# Mutating an antibody Fv against a Pseudomonas DUF3158 family protein

The target is a DUF3158 family protein from Pseudomonas: MEQGELGVAEKRRRQVGGTPFTLLPARLIEQRTSARTTFLRWQHIATRRMGVGVWSEMLRQDKTPEYLLQDLYEMELQRITLNMQISLIHSIGKQAAECAEKMGQAEAEFMGRLQQSQTRPGSVGM

The starting Fv, with VH and VL each numbered sequentially: VH: QVQLVQSGSEVKKPGASVTVSCKASGYTSTNAYIHWVRQAPGQGLEWIGWINLNNDRTNYGQKFEDRVSMTRETSISTAYMELRSLRSDDTAVYYCLTEEGEDDYLFYYWGQGTLVTVSS VL: DIQMTQSPSTLSASVGDRVTITCRASQTIHDYLAWYQQKPGKAPNILIYKASSLYNGVPARFSGGGSGTEFTLTISGLQPDDFATYYCQQLYSLPLTFGQGTKVEIK

This is the structural model for those sequences.
């Protein structure tokens, strides 16, 4: 939900949000998960109902203009792709942090051993 | 605020072509569609077509399909409508328009209009 | 093509009157209807979208109603600024067609 994630989500929504898209009963919004990442989800404007079921219902209804169907499909593909990218970036960041922590622990043990060697008579300094 | 500024009026002979430009000032480069509408003197409004700014897909009214092309240049935030094989009944004021929805607000923007006169 | 028919074509009224303009679609357009006001020499201004939603900044005396094939624009308490030509437009099916217009004139 940092500026980068919010900016990307806003641009995607704005990119497909012109006339007559803003007249539809649903929109794509950002939602924060318990893992503190932000994903895109469909929201029914009047009922506040969430999820891909909102999109599929809208796609099936006769009242949805036919000329919007291609754009609605492409928007859902973009939502799926962007959410997968957000999930991957978060997972990579978590693994990098764990890697850095393990390297820090190894460095601390190494430096401790070097310090022990420097205090011994006759050490060659390693 | 978005403002749509159109090119100046034009006088053309039958058979010629005209291109009307529509430049957006302010922040709108992410709007999905630019529409073109015309109004003959003393007459009602007629939808010509649109261009989708995300993918350059166009849809034209059947009446105009063979004679109209809609394009855009992203680097200068300008949309273009070319109408070919002009006839005297193409004399009209031509408008571009866009709509921007952000949060719960709808913003509706029309250009000032471009008079195209077709006469011999 | 979906034809949009407005009635009346011309309407004479006095300041303070309640006026109603009707727009009829040749087939269902659900609620994909907009209303516009146009004054001479100017581009149209949107009043109502989605059949009944008031555009931001439009006076509350304007209201829209209907769905499917029959729609109304009502002006409650007509003001001098309201003498203009009004158009409906369907946004359900291409081409996005307009009604022929209703001119509201001072009586």
């Amino acid at each position: 939900m940092e500026q980068g994630e919010l900016g990307v989500a806003e641009k995607r929504r704005r990119q497909v949000g012109g006339t007559p898209f803003t007249l539809l009963p649903a929109r794509l919004i950002e939602q924060r998960t318990s893992a503190r990442t932000t994903f895109l989800r469909w929201q029914h404007i009047a009922t506040r109902r969430m999820g891909v079921g909102v999109w599929s219902e809208m796609l099936r209804q006769d009242k949805t203009p036919e000329y919007l169907l291609q754009d609605l499909y492409e928007m859902e593909l973009q939502r799926i792709t962007l959410n997968m990218q957000i999930s991957l970036i978060h997972s990579i960041g978590k693994q990098a942090a764990e890697c850095a922590e393990k390297m820090g622990q190894a460095e601390a043990e190494f430096m401790g051993r070097l310090q022990q060697s420097q205090t011994r008579p006759g050490s060659v300094g390693m | 605020q978005v403002q749509l500024v159109q090119s100046g009026s034009e006088v053309k002979k039958p058979g010629a072509s005209v291109t009307v430009s529509c430049k957006a000032s302010g922040y709108t480069s992410t709007n999905a569609y630019i529409h073109w509408v015309r109004q003959a003197p003393g007459q009602g409004l007629e939808w010509i077509g649109w261009i989708n700014l995300n993918n350059d897909r166009t849809n034209y009214g059947q009446k105009f399909e063979d004679r109209v092309s809609m394009t855009r240049e992203t680097s200068i935030s300008t949309a273009y409508m070319e109408l070919r094989s002009l006839r005297s009944d193409d004399t009209a004021v031509y408008y571009c328009l866009t709509e921007e929805g952000e949060d719960d607000y709808l913003f509706y923007y029309w250009g000032q209009g471009t008079l195209v006169t077709v006469s011999s | 093509d979906i034809q949009m028919t407005q009635s009346p074509s011309t309407l004479s009224a006095s300041v303070g009157d309640r006026v109603t303009i009707t727009c009829r679609a040749s087939q269902t357009i659900h609620d994909y209807l907009a209303w516009y006001q146009q004054k001479p020499g100017k581009a149209p201004n949107i009043l109502i979208y989605k059949a009944s939603s008031l555009y931001n900044g439009v006076p509350a005396r304007f209201s829209g109603g209907g769905s499917g094939t029959e729609f109304t624009l009502t002006i409650s308490g007509l003001q001098p600024d309201d003498f203009a030509t009004y158009y409906c437009q369907q946004l359900y099916s291409l081409p996005l067609t307009f009604g022929q217009g209703t001119k509201v004139e001072i009586k």

Every structure and effect here is a computed prediction, and none has been confirmed by experiment.

## Contacts across the VH and VL loops

Trial 1 combines VH Asn54→Trp + VH Glu102→Val + VL His30→Asn + VL Leu94→Val. It ranks far lower than the starting design, which serves as the reference until a variant outranks it.

In the reference, VH Asn54 hydrogen-bonds to the backbone of target Gln15, and VH Glu102 forms a salt bridge with target Arg14. VL His30 rests against target Lys63, and VL Leu94 against target Tyr67. Valine cannot keep the salt bridge, and tryptophan needs much more room than asparagine. The variant cannot be placed reliably on the target, however, and no single mutation can be blamed.

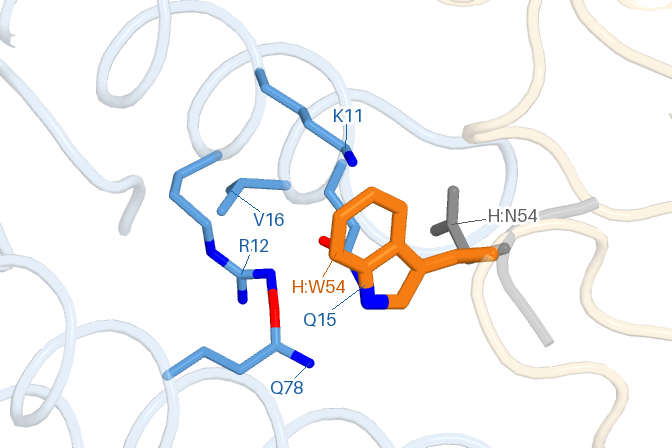
VH Asn54→Trp near target Gln15 and Val16, with the old side chain gray, the new one orange and target residues blue. Throughout, dashed lines are the polar contacts of just the one model drawn; the text goes by what most predictions agree on, which may be fewer bonds.

In trial 2, VH Tyr33→Gly + VH Gly101→Asp + VH Tyr108→Asn + VL Tyr92→Arg makes predicted binding much weaker. VH Tyr33 originally lies against target Thr19 and Pro20 and hydrogen-bonds to Asp71. VL Tyr92 covers target Lys63 and Pro65 and bonds to the backbone of Asp62. In CDR-H3, VH Gly101 only grazes the target and VH Tyr108 has no steady contact. Removing two contacting rings could explain why no convincing complex emerges, but the four effects are entangled.

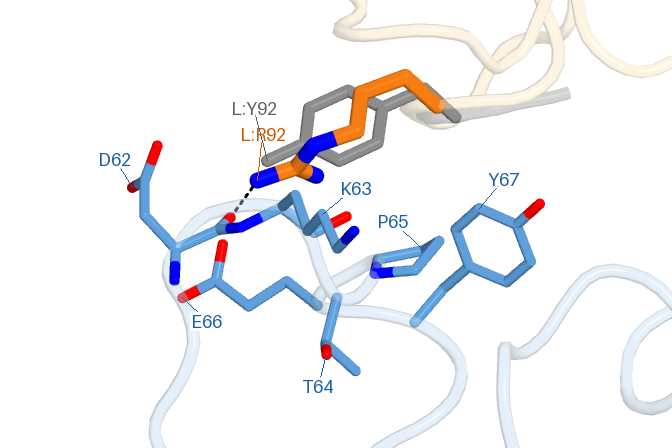
VL Tyr92→Arg beside the target stretch from Asp62 to Tyr67.

Trial 3 tests VH Tyr108→Asn alone, and the predicted effect is strongly negative. The binding arrangement becomes uncertain although this tyrosine has no lasting partner on the target, so the contacts do not explain the result. The ring may support CDR-H3 or the pairing of VH with VL. This mutation could also account for trial 2, which therefore says little about the other positions.

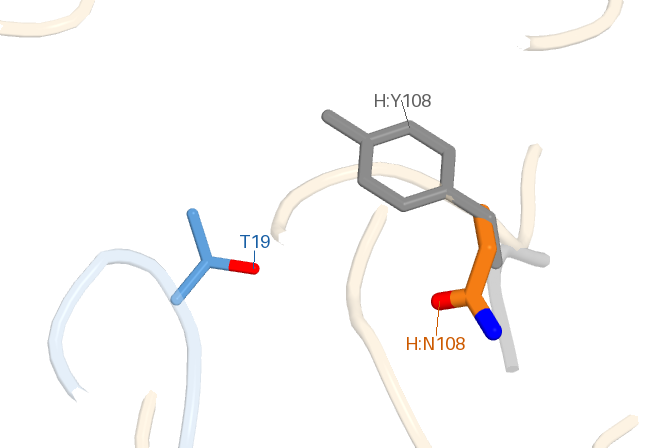
VH Tyr108→Asn and target Thr19, with the variant overlaid on the reference pose.

## Around target Tyr67 and Asp71

With VH Asn52→Tyr, trial 4 is predicted to bind far worse. The small amide of this CDR-H2 asparagine donates a hydrogen bond to target Asp71. Tyrosine can donate one too, but from the far end of a rigid ring, and it plausibly overshoots or crowds the site. The variant has no dependable placement in which to check this.

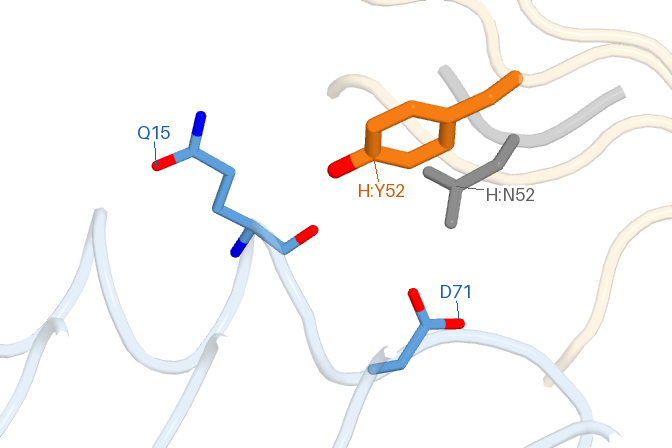
VH Asn52→Tyr near target Gln15 and Asp71, overlaid on the reference pose.

VL Leu94→Phe, in trial 5, is predicted to destabilize the complex severely. The CDR-L3 leucine sits against target Tyr67, whereas the phenylalanine variant finds no clear binding mode. Both side chains are hydrophobic, so size or shape is the likelier problem. An aromatic residue on the target does not always have room for another beside it.

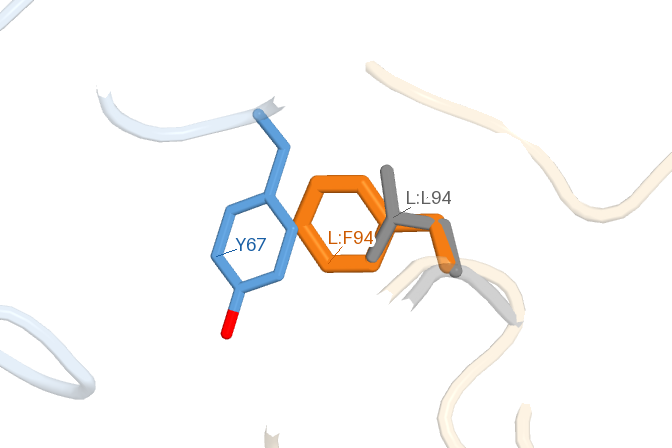
VL Leu94→Phe beside target Tyr67, overlaid on the reference pose.

Trial 6 brings VH Asn54→Asp + VH Arg57→Phe + VH Glu102→Tyr + VL Tyr92→Lys and ranks far lower. The mutations remove the charges that pair VH Arg57 with target Asp71 and Glu74, and VH Glu102 with target Arg14. They also take the VL ring off target Pro65 and add an acid to CDR-H2, near target Gln15. The new geometry is unresolved, but a more negative CDR-H2 probably suits the target's acidic helix poorly.

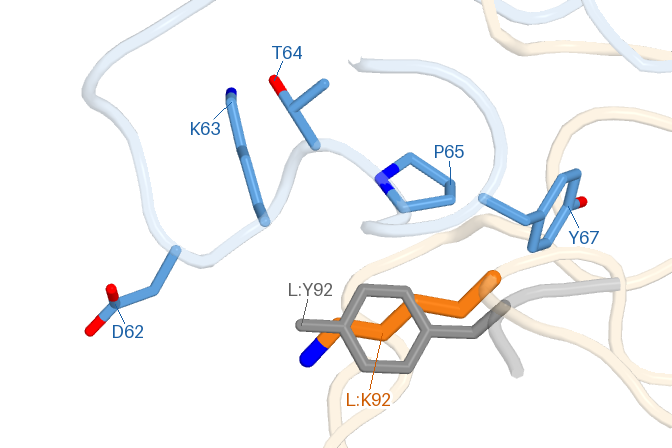
VL Tyr92→Lys near target Asp62, Lys63 and Pro65, overlaid on the reference pose.

## CDR-H1 and CDR-L1

Trial 7 pairs VH Tyr33→Phe + VL Tyr32→Trp. Predicted binding is stronger, and this variant becomes the reference.

Without its hydroxyl, VH Phe33 gives up the hydrogen bond to target Asp71, but it keeps Thr19 and Pro20 and adds Phe21. VL Trp32 has the same target partners as the tyrosine: Leu23, Leu24, Pro65 and a hydrogen bond to the Lys63 backbone. Both sites are largely nonpolar, so a less polar ring at one and a broader ring at the other may fit better, though their shares cannot be separated.

Elsewhere, VH Asn55 gains a hydrogen bond to target Asp71, perhaps replacing the lost one. VH Arg57 meets target Gln70 and loses its bridge to Glu74, while VL Leu91 loses contact with target Leu23.

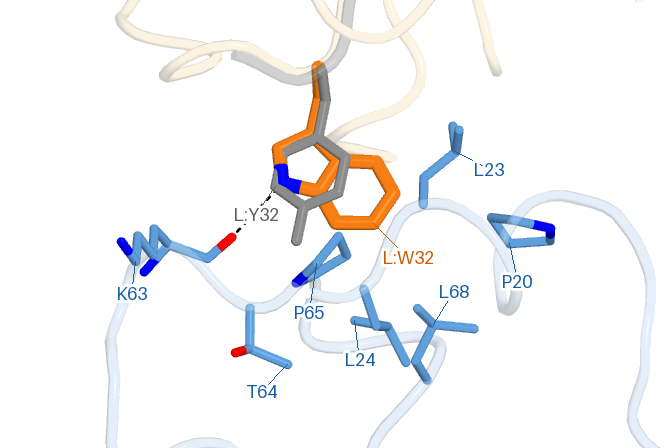
VL Tyr32→Trp among target Leu23, Leu24, Lys63 and Pro65.

In trial 8, VL His30→Lys has a large negative predicted effect. The histidine lies against target Lys63, so the mutation would put two positive charges side by side. Repulsion is a reasonable inference, although the variant yields no trustworthy complex to show it.

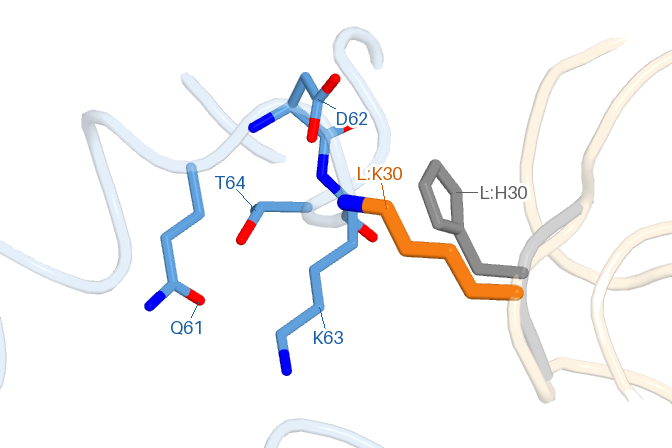
VL His30→Lys near target Asp62 and Lys63, overlaid on the reference pose.

## CDR-H3 and CDR-L3

Trial 9, VH Gly101→Val + VH Leu106→Glu + VL Tyr92→Lys + VL Leu94→Ser, ranks lower than the reference. VL Lys92 keeps the bond to the target Asp62 backbone and the contact with Lys63, but no longer covers Pro65. VH Glu106 and VL Ser94 only brush target Thr22 and Tyr67, respectively, where the leucines sat closely, and VH Val101 stays marginal.

VL His30 gains a hydrogen bond to target Asp62, while VH Asn54 loses its bond to target Gln15. Thinner nonpolar contact at several sites may be the cost of this set.

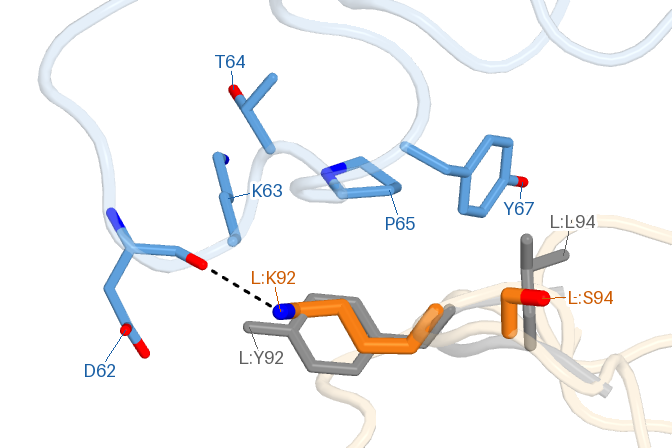
VL Tyr92→Lys + VL Leu94→Ser with target Asp62, Lys63, Pro65 and Tyr67.

For trial 10, VH Asn54→Gly + VH Tyr105→Arg + VL Tyr92→Lys + VL Leu94→Tyr, predicted binding is much weaker. No reliable placement remains. VH Tyr105 has no steady target contact to lose, but glycine strips away the side chain that meets target Gln15, and VL 92 again loses its ring. VL Tyr94 is a particular suspect, since the similar phenylalanine is damaging by itself in trial 5.

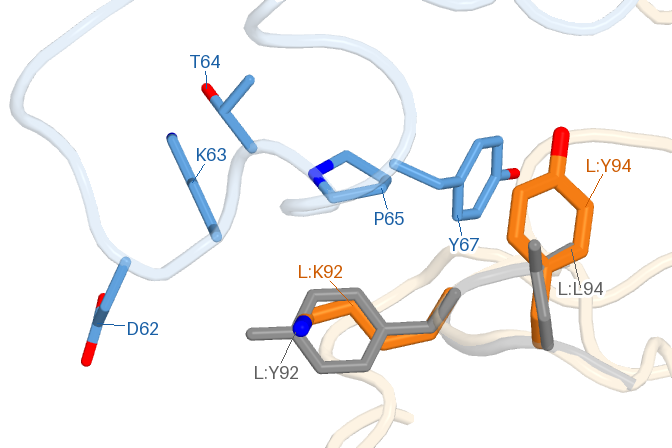
VL Tyr92→Lys + VL Leu94→Tyr near target Lys63, Pro65 and Tyr67, overlaid on the reference pose.

## CDR-H2 and the VL loops

Trial 11 makes VH Asn54→Asp + VH Arg57→Gly, which is predicted to destabilize the complex greatly. In the reference, VH Arg57 runs along target Gln70 and pairs with Asp71, while VH Asn54 bonds to the target Gln15 backbone. As in trial 6, the loop loses a positive charge and gains a negative one near an acidic surface. That mismatch may be why the Fv no longer settles into a defined position.

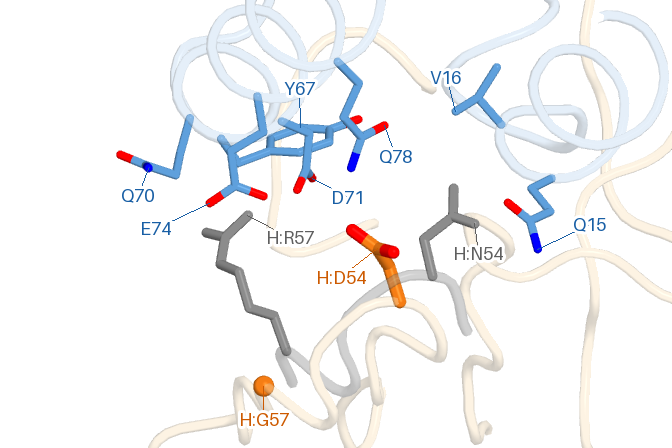
VH Asn54→Asp + VH Arg57→Gly near target Gln15, Gln70, Asp71 and Glu74, overlaid on the reference pose.

With VH Arg57→Lys + VL Trp32→Tyr, trial 12 ranks far lower, and its binding mode is uncertain. Lysine keeps the charge facing target Asp71 but lacks arginine's flat group of hydrogen-bond donors. Tyrosine offers target Leu23, Leu24 and Pro65 a smaller ring. Because the starting design holds a defined pose with VL Tyr32, suspicion leans toward the lysine, but neither mutation is isolated.

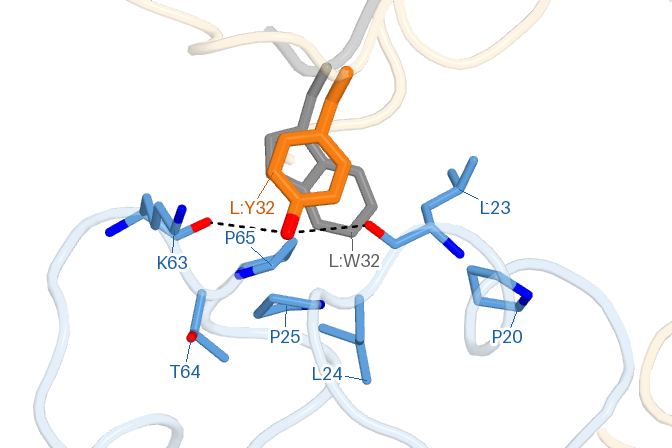
VL Trp32→Tyr among target Leu23, Leu24, Lys63 and Pro65.

Trial 13 combines VH Trp50→Tyr + VL His30→Gln + VL Lys50→Phe + VL Ser93→Leu and is predicted to bind far worse. Here the Fv adopts a different pose. VH Tyr50 keeps target Tyr67, loses Pro20 and hydrogen-bonds to Asp71. VL Phe50 lies on target Gly18 and Thr19, whereas the lysine held Leu23 and bonded to its backbone. VL Gln30 only skims target Lys63, and VL Leu93 stays at the fringe of target Tyr67. The new contacts apparently do not repay the loss of the old arrangement.

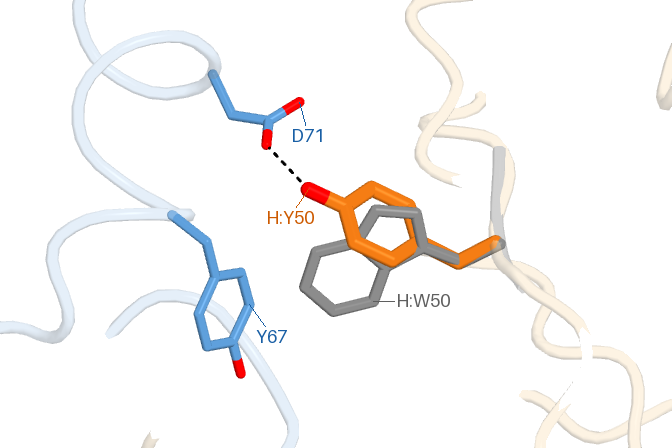
VH Trp50→Tyr with target Tyr67 and Asp71, the earlier binder superimposed on the new pose.

## CDR-H3 and the surrounding loops

In trial 14, the mutations are VH Trp50→Leu + VH Glu99→Pro + VH Asp104→Glu + VL Leu94→Ser. The predicted effect is positive, and all four pass into the new reference.

The mutated residues themselves mostly lose contacts. VH Pro99 drops the glutamate's hydrogen bonds to target Thr19 and Thr22, and VH Glu104 does not keep the salt bridge to target Arg27. VH Leu50 retains target Tyr67 but not Pro20, and VL Ser94 has only a glancing contact with target Tyr67.

The gains lie elsewhere: VH Phe33 reaches target Leu68, and VH Leu106 meets target Leu23. Smaller side chains and a proline-constrained loop may let these nonpolar surfaces settle together. No one mutation earns the credit, and VL Ser94 also appears in the lower-ranked trial 9.

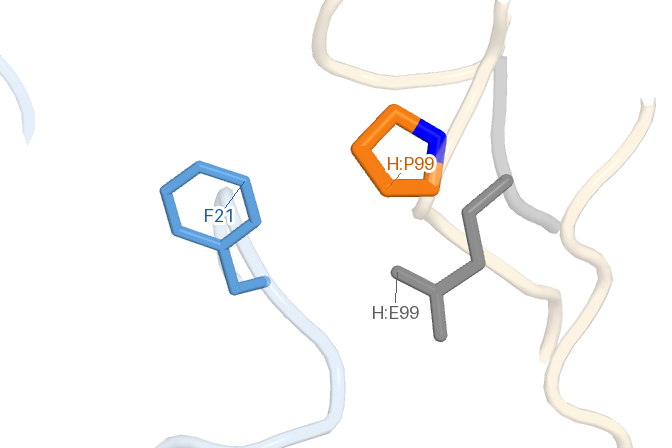
VH Glu99→Pro with target Phe21, the earlier binder superimposed on the new pose.

Trial 15 adds VH Glu100→Tyr, which is predicted to stabilize the complex and is carried into the reference. Both side chains merely graze target Thr19, so direct contact does not explain the gain. In CDR-H1, however, VH Ala32 now forms a backbone-to-backbone hydrogen bond with target Thr19 and rests on Phe21, while VH Leu106 and VL Tyr49 release target Leu23. The mutation may act indirectly, by shifting how the Fv sits.

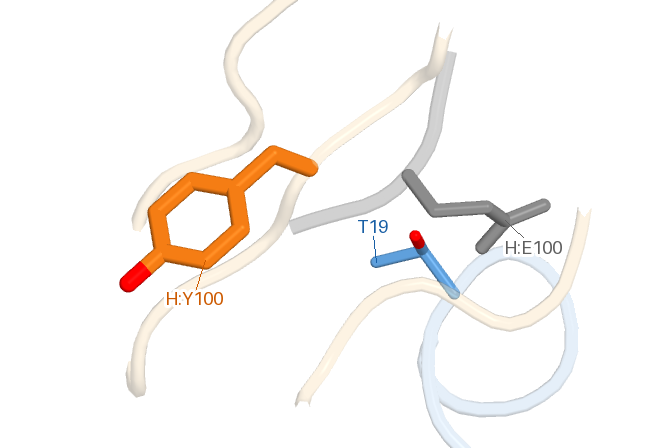
VH Glu100→Tyr with target Thr19, the earlier binder superimposed on the new pose.

Trial 16 applies VH Arg57→Lys + VH Tyr100→Glu + VH Leu106→Pro + VL Tyr92→Arg, and predicted binding is much weaker, with no credible placement. In the reference, VH Arg57 bridges to both target Asp71 and Glu74. VL Tyr92 lies along target Asp62, Lys63, Pro65 and Glu66, with backbone bonds to Glu66 and Tyr67. The variant alters both residues, undoes trial 15 and adds another proline to CDR-H3, at a position without steady contact. Any of these could contribute.

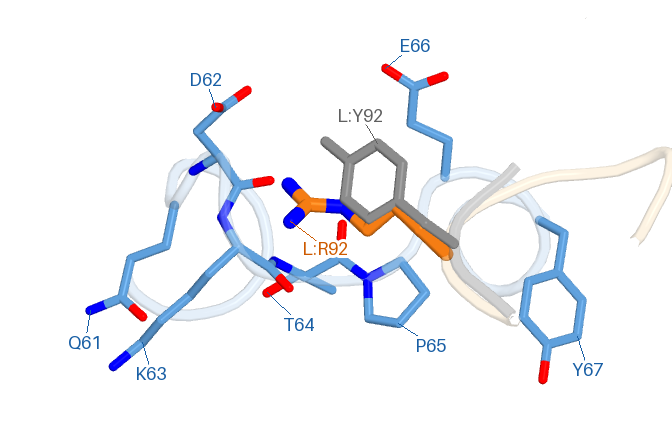
VL Tyr92→Arg along target Gln61 to Tyr67, overlaid on the reference pose.

## The whole interface

The best design is that of trial 15: VH: QVQLVQSGSEVKKPGASVTVSCKASGYTSTNAFIHWVRQAPGQGLEWIGLINLNNDRTNYGQKFEDRVSMTRETSISTAYMELRSLRSDDTAVYYCLTPYGEDEYLFYYWGQGTLVTVSS VL: DIQMTQSPSTLSASVGDRVTITCRASQTIHDWLAWYQQKPGKAPNILIYKASSLYNGVPARFSGGGSGTEFTLTISGLQPDDFATYYCQQLYSSPLTFGQGTKVEIK

It carries VH Tyr33→Phe + VH Trp50→Leu + VH Glu99→Pro + VH Glu100→Tyr + VH Asp104→Glu + VL Tyr32→Trp + VL Leu94→Ser. It ranks far higher than the start, and its interface is predicted with moderate confidence.

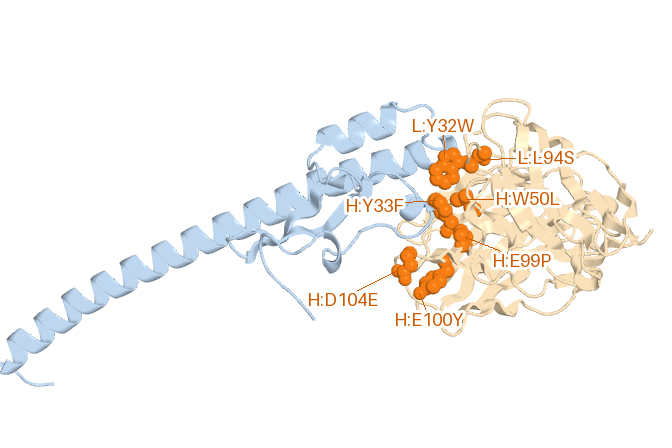
The final complex, with the target pale blue, the binder pale orange and side chains that differ from the start as orange spheres.

Against this target, the predictions favor aromatic rings on the nonpolar patches. VH Phe33 meets target Pro20, Phe21, Tyr67 and Leu68, VL Trp32 covers target Leu23, Leu24 and Pro65, and VL Tyr92 follows the target from Asp62 to Glu66. Aliphatic VH Leu50 and VL Leu96 flank target Tyr67, and the backbones of VH Thr30 and Ala32 hydrogen-bond to target Thr19. Tyrosine is preferred to glutamate at VH 100, apparently for indirect reasons.

For the target's acidic residues, the predictions favor hydrogen-bond donors: compact VH Asn52 at target Asp71, VH Arg57 across target Asp71 and Glu74, and VL Ser93 at target Glu66. The original polar contacts of VH 99 and 104 appear dispensable, at least in the combination tried.

They disfavor a bulky ring at VH 52 or VL 94, a lysine at VL 30 beside target Lys63, and asparagine in place of VH Tyr108, despite its lack of steady contact. Every variant that replaces VH Arg57 or VL Tyr92 also ranks lower, though always with other mutations present.